Interviewer: The target is a thiol-disulfide isomerase or thioredoxin: MQEISNEIYEKDRYLLYIYTPFCGTCSLARSMLDKIESVHQQDIFYEMNASINPTFMQDYKIESVPCLLIKENGEIKDKVYAFRSIGNIYSYLMEYKPELFAKS

The starting nanobody, numbered sequentially rather than by an antibody scheme, is: EVQLVESGGGLVQPGRSLTLSCAASGFSFENSIMGWYRQAPGKQRELVAVIVDKTTYYADSVKGRFTISRDNAKNSIYLQMNSLRPEDTALYYCAARDLDDLRDYWGQGTQVTVSS

Backbone model:
Amino acid sequence: MQEISNEIYEKDRYLLYIYTPFCGTCSLARSMLDKIESVHQQDIFYEMNASINPTFMQDYKIESVPCLLIKENGEIKDKVYAFRSIGNIYSYLMEYKPELFAKS
Amino acid sequence: EVQLVESGGGLVQPGRSLTLSCAASGFSFENSIMGWYRQAPGKQRELVAVIVDKTTYYADSVKGRFTISRDNAKNSIYLQMNSLRPEDTALYYCAARDLDDLRDYWGQGTQVTVSS
């Protein structure tokens, strides 16, 4: 995953993993996302430490961590707080990153 | 041993329907991405439909005509193909990605021929 901060405001499209250090449920969520990126051999998600980005958390009304924030065409499309499983995350990827499935 | 066995292919007339089946064994079927791909003569293999858990995705060329479904009790996926066209003629492959070991598996394919 690629760490990001203030430049995220300029982007029109992303999948952003929002976390804090020492968050038990965050580490499980991260392991799911890391496994997906390993399978596709590419960076799919950005990551951001909420503890050093309080303005972003307020601006986008992010209520808890871990969070997967989905932006498409300049609009926030979803805030995922319950990761549940790799399969659940793939259901979002099929909608917002269908090119991951185009060839085998 | 992992096996994906397709069935239900055949020769059908344009406008008719056909149901493909894929029986799977030897991997964690419930924790997998399952899909149908097809390859026409002289073309690259292309995605037709994919399912993970209850969520589905379709290639634009088959949306509204084809439906993928999954039966975890039978370790099987299906492809309902309606309003078939000559351009749907292809070898149809069942595919799986086991999310436990990150391996991809492919069936041998079943032929669908749409012709008058």

All structures and binding effects here are computed predictions, not laboratory measurements.

What does D53L, in the binder's CDR2, do?

Designer: Predicted binding is far stronger. Asp53 has no steady contact with the target, whereas Leu53 rests against the target's helical Gly87 and Asn88. Binder Val50 also picks up target Phe101. Glycine leaves the helix surface exposed, and a nonpolar side chain probably covers it more easily than a charged one that prefers water. This variant becomes the parent.

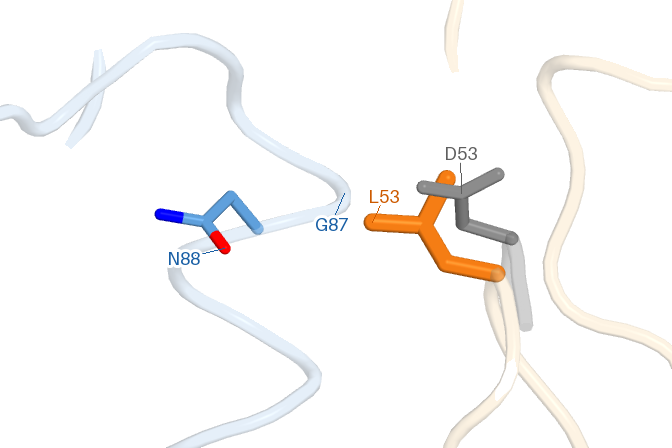
D53L beside target Gly87 and Asn88, with the old side chain gray, the new one orange and target residues blue. In every panel, a dashed line is a polar contact in that particular model; the description keeps to bonds found in a majority of the models.

Interviewer: What about R97H, in CDR3?

Designer: It comes out far behind in the prediction. Arg97 lies against target Val39, but with histidine there is no reliable pose from which to read contacts. The loss of reach or positive charge may be responsible. Arginine stays.

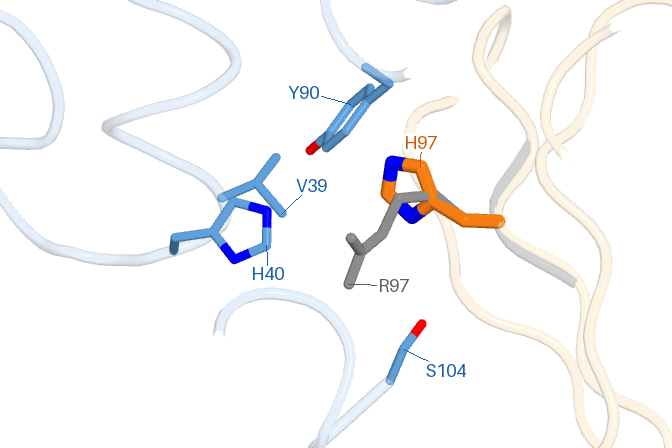
R97H overlaid on the parent's pose, near target Val39, His40 and Tyr90.

Interviewer: And R97K, at the same position?

Designer: Predicted binding is essentially unchanged, although lysine only grazes target Val39 and Tyr90. It shares arginine's long, flexible, positively charged character, which may be what this position needs. The parent keeps Arg97.

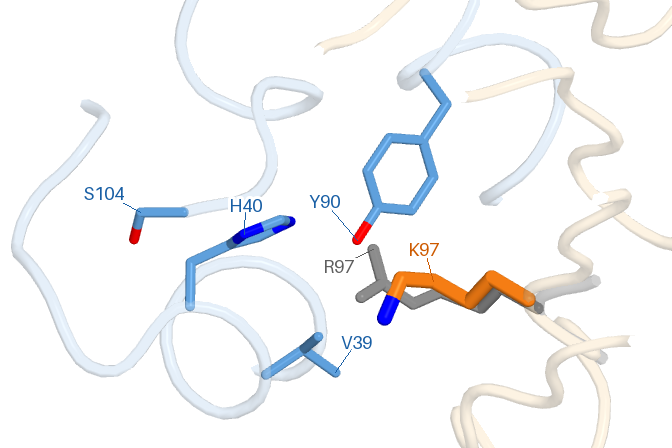
R97K with target Val39, His40 and Tyr90.

Interviewer: How does L102M, also in CDR3, fare?

Designer: It comes out ahead in the prediction and is carried forward. Leu102 touches target Lys35 and Val39, while Met102 contacts Val39, Ile86 and Tyr90. The longer, unbranched side chain seems able to bridge the nonpolar faces of two target helices.

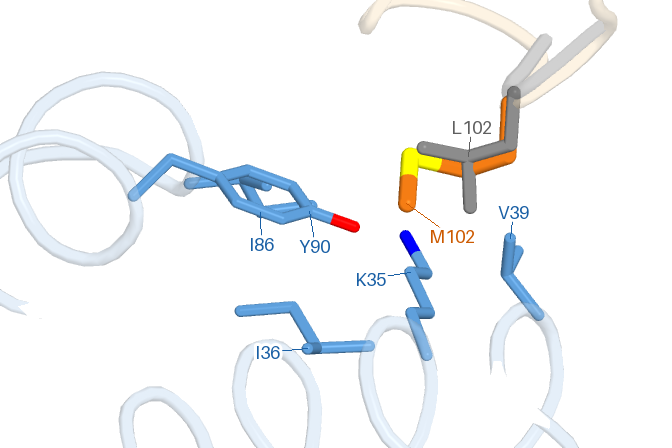
L102M among target Lys35, Val39, Ile86 and Tyr90.

Interviewer: What happens with L99Y+M102H in that loop?

Designer: Predicted binding is much weaker, so neither is kept. In the parent, both residues lie against target Ile86 and Tyr90, and Met102 also meets Val39. The variant cannot be placed with confidence. Rigid, more polar rings may suit this greasy patch poorly, but either mutation could be responsible.

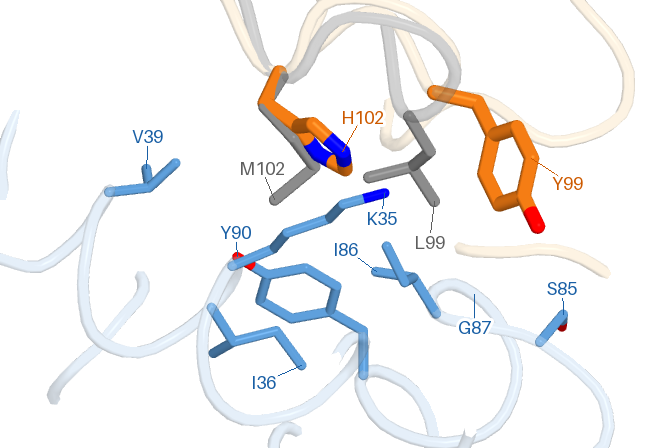
L99Y+M102H overlaid on the parent's pose, near target Val39, Ile86 and Tyr90.

Interviewer: What does E30S do in CDR1?

Designer: The prediction stays level. Neither glutamate nor serine makes a lasting contact with the target, which probably explains the indifference to charge. The parent is unchanged.

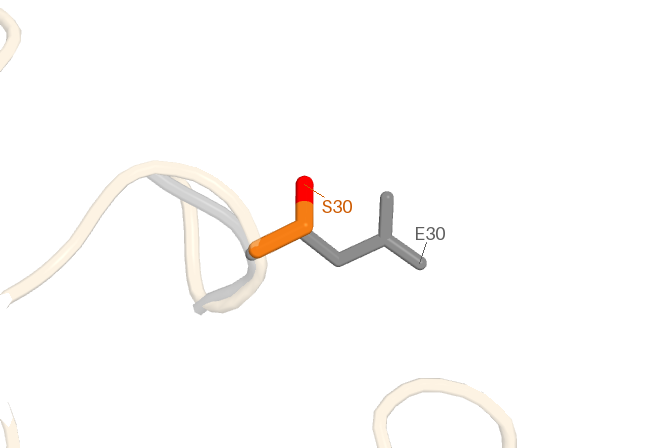
E30S, with no target residue close enough to draw.

Interviewer: And V50L+T56L, in CDR2?

Designer: Predicted binding is about the same, and the pair is set aside. Leu50 meets target Met94 and Phe101 just as valine does, and binder position 56 only brushes Met94 with either side chain. Binder Thr55 loses its contact with Met94. The added nonpolar bulk finds no new partner.

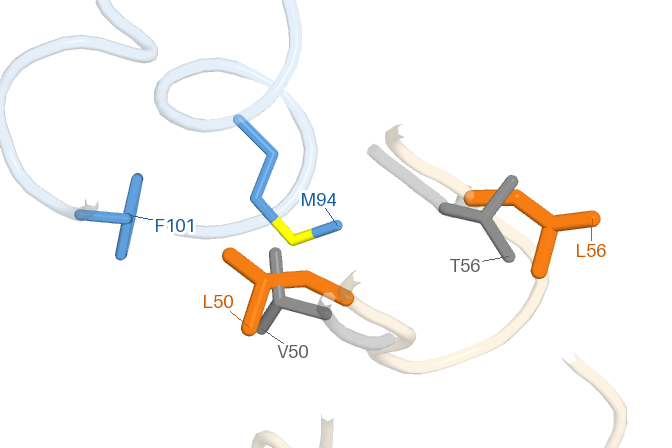
V50L+T56L with target Met94 and Phe101.

Interviewer: How about D101T, in CDR3?

Designer: It ties with the parent in the prediction. Although it sits next to binder Met102, neither residue steadily engages the target. Belonging to a binding loop does not by itself put a side chain in the interface. Asp101 remains.

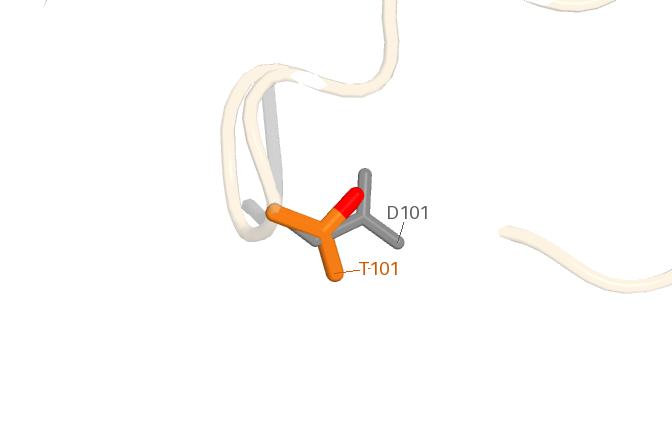
D101T, with no target residue near enough to show.

Interviewer: Back in CDR2, what does V50A give?

Designer: There is no appreciable change in predicted binding. Alanine keeps the contact with target Met94 and gives up the one with Phe101. Together with the leucine result, this suggests that the position accepts nonpolar side chains of several sizes. Val50 stays.

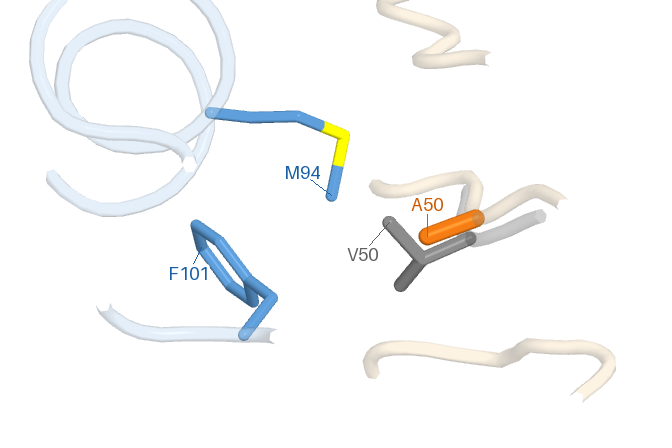
V50A beside target Met94 and Phe101.

Interviewer: What about L53E+L99F, spanning CDR2 and CDR3?

Designer: Predicted binding is weaker, and the parent stands. Where Leu53 sits against target Gly87 and Asn88, glutamate only skims those residues, Ser85 and Ser91. Phe99 keeps target Ile86 and Tyr90 and adds Gly87, but binder Met102 loses Tyr90. Returning a charge to position 53 may hurt, or the ring may crowd the methionine; this pair cannot separate the two.

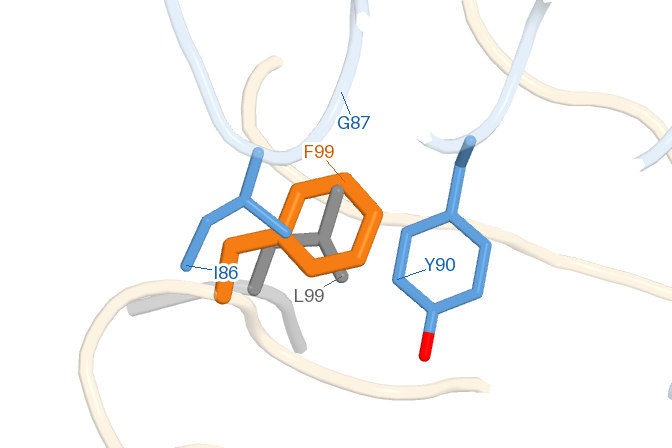
The L99F mutation with target Ile86, Gly87 and Tyr90.

Interviewer: How does V52I, in CDR2, compare?

Designer: It falls behind in the prediction. Val52 nestles against target Gly87, Tyr90, Ser91 and Met94, along one face of a helix. Isoleucine is larger, yet loses Tyr90 while keeping the rest. That suggests a snug site where an extra carbon disturbs the fit, and valine is retained.

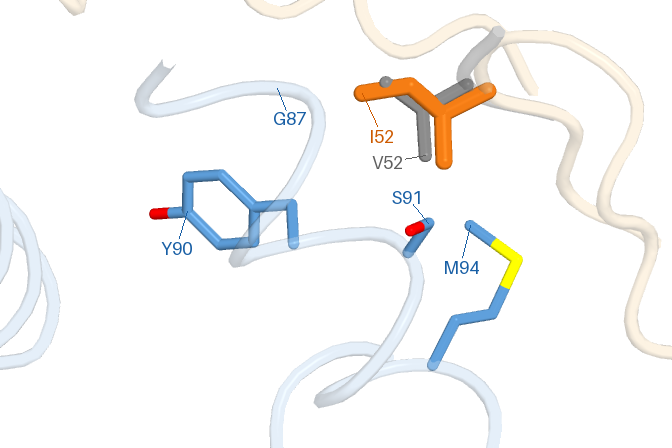
V52I against target Gly87, Tyr90, Ser91 and Met94.

Interviewer: And I51Y, next door?

Designer: Predicted binding is far weaker, so Ile51 stays. Isoleucine hardly reaches target Met94, and the variant has no dependable pose, so the contacts don't explain the loss. This position usually faces a nanobody's core, where tyrosine might disrupt the support for CDR2.

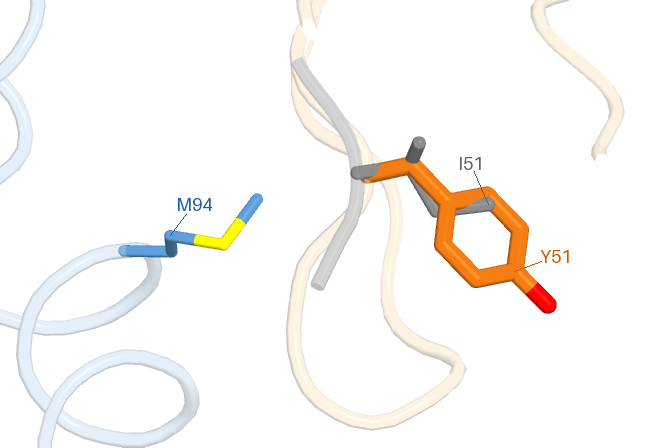
I51Y overlaid on the parent's pose, near target Met94.

Interviewer: What comes of L99W+M102V, in CDR3?

Designer: The pair lands far behind in the prediction and is dropped. Trp99 keeps target Ile86 and Tyr90, adds Lys35 and Val39, and makes a backbone hydrogen bond to Lys35. Val102 holds target Val39 and meets Gln41, but loses Ile86 and Tyr90. Binder Thr55 and Arg97 gain hydrogen bonds to the target backbone at Gly87 and Val39, respectively.

Meanwhile, binder Ile33 loses target Tyr90, binder Val50 loses Met94, and binder Val52 loses Gly87. The whole nanobody appears to shift, and the new hydrogen bonds apparently don't repay the lost packing. Neither mutation can be blamed alone.

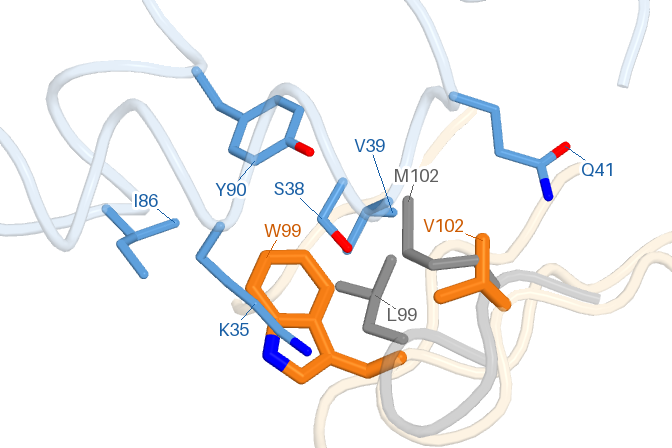
L99W+M102V with the parent overlaid on the variant's pose, near target Lys35, Val39, Gln41, Ile86 and Tyr90.

Interviewer: What about E30S+I33L, in CDR1?

Designer: Predicted binding is stronger, and both mutations enter the parent. Ser30 still has no steady partner. Ile33 touches target Tyr90, whereas Leu33 touches both Tyr90 and Phe101, and binder Met102 gains target Ile36. Since E30S alone makes no difference on the same parent, I33L is the likely cause. Moving the branch one carbon outward may let the side chain meet both aromatic rings.

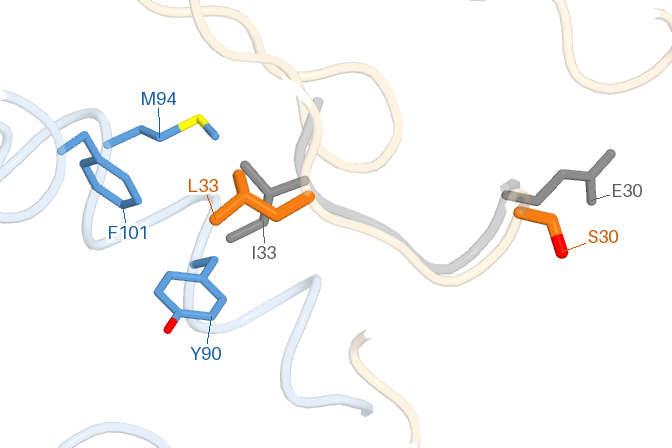
E30S+I33L with target Tyr90, Met94 and Phe101.

Interviewer: How does M102I do in CDR3?

Designer: It comes out far behind in the prediction. Met102 now spans target Lys35, Ile36, Val39, Ile86 and Tyr90, and isoleucine loses Ile36 and Tyr90. Binder Arg45, Val50 and Arg97 also lose their packing against target Ser104, Phe101 and Val39, respectively. Being nonpolar seems insufficient here, perhaps because a side chain that branches next to the backbone cannot reach as deeply. Methionine stays.

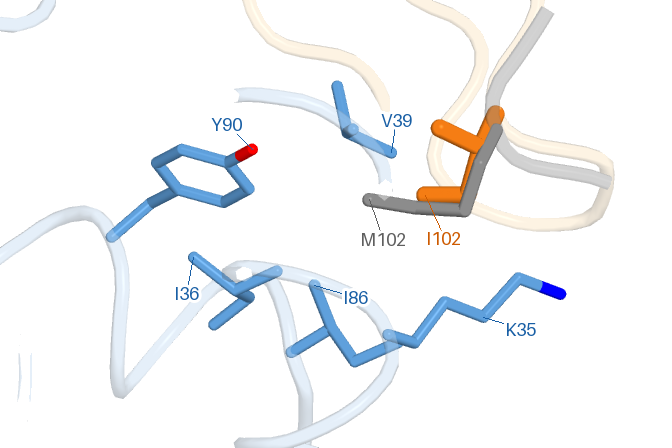
M102I among target Lys35, Ile36, Val39, Ile86 and Tyr90.

Interviewer: And R97V, in the same loop?

Designer: Predicted binding is much weaker, so Arg97 is kept. In this parent it lies against target Val39 and hydrogen-bonds to His40 and Tyr90. The variant yields no trustworthy pose, but valine's side chain cannot form such bonds. With lysine tolerated and histidine not, length and positive charge look like the useful features.

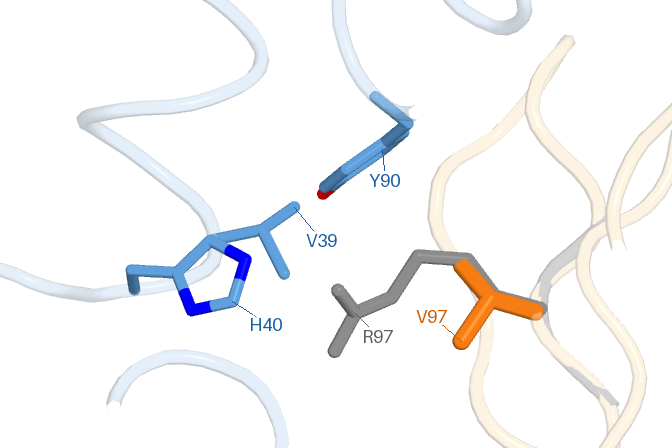
R97V overlaid on the parent's pose, near target Val39, His40 and Tyr90.

Interviewer: What does L33M do in CDR1?

Designer: It comes out even in the prediction. Methionine touches target Tyr90 and Phe101 as leucine does, so either seems to fill the space. Binder Arg45, in the framework, loses target Ser104 at no evident cost. The parent keeps Leu33.

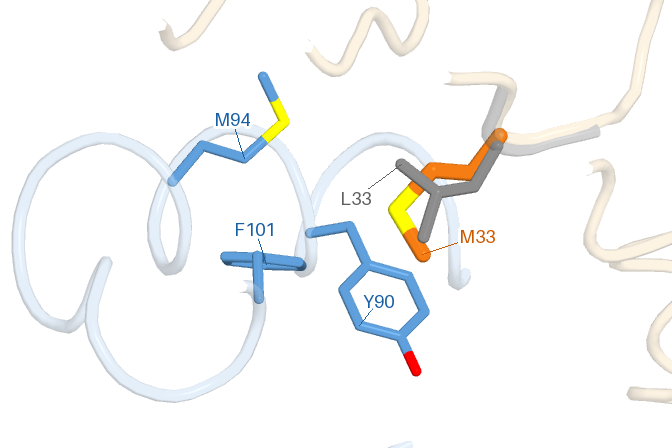
L33M with target Tyr90, Met94 and Phe101.

Interviewer: Which design ranks highest overall?

Designer: The one carrying E30S+I33L+D53L+L102M. Its predicted binding is far stronger than the starting design's, and its interface is modelled with confidence. Its sequence is: EVQLVESGGGLVQPGRSLTLSCAASGFSFSNSLMGWYRQAPGKQRELVAVIVLKTTYYADSVKGRFTISRDNAKNSIYLQMNSLRPEDTALYYCAARDLDDMRDYWGQGTQVTVSS

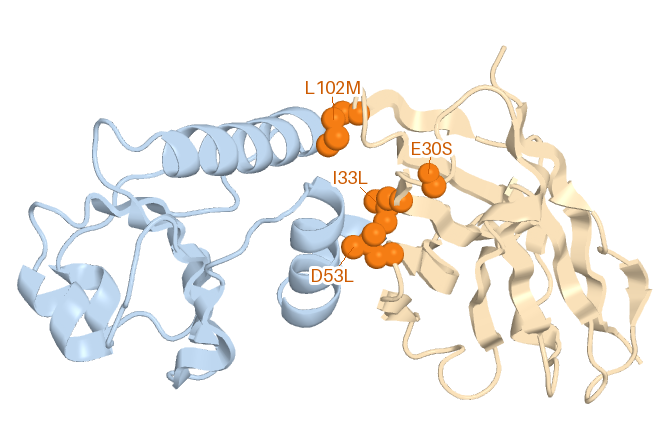
The whole final complex, with the target pale blue, the binder pale orange and the side chains that differ from the start as orange spheres.

Interviewer: So what does this target want from a binder?

Designer: The predictions favor closely fitted nonpolar side chains over the target's helices, around Val39, Ile86, Gly87, Tyr90, Met94 and Phe101. On the binder, that means leucine at 53, compact valine at 52, leucine or methionine at 33, and flexible methionine at 102. Position 97 does best with a long, positive side chain, either arginine or lysine. Leucine is the safest choice at 99, though aromatic replacements appear only alongside other mutations.

The binder's framework adds contacts that no variant tests directly. Its Tyr37 hydrogen-bonds to the backbone of target Phe101, its Leu47 covers Phe101 and Ala102, and its Trp106 meets Ser104. Binder positions 30, 50, 56 and 101 tolerate the changes tried.

The predictions disfavor an acidic residue at binder position 53, extra bulk at 51 or 52, histidine or valine at 97, and branching next to the backbone at 102. They reward side chains that extend the packing while leaving their neighbors' contacts in place.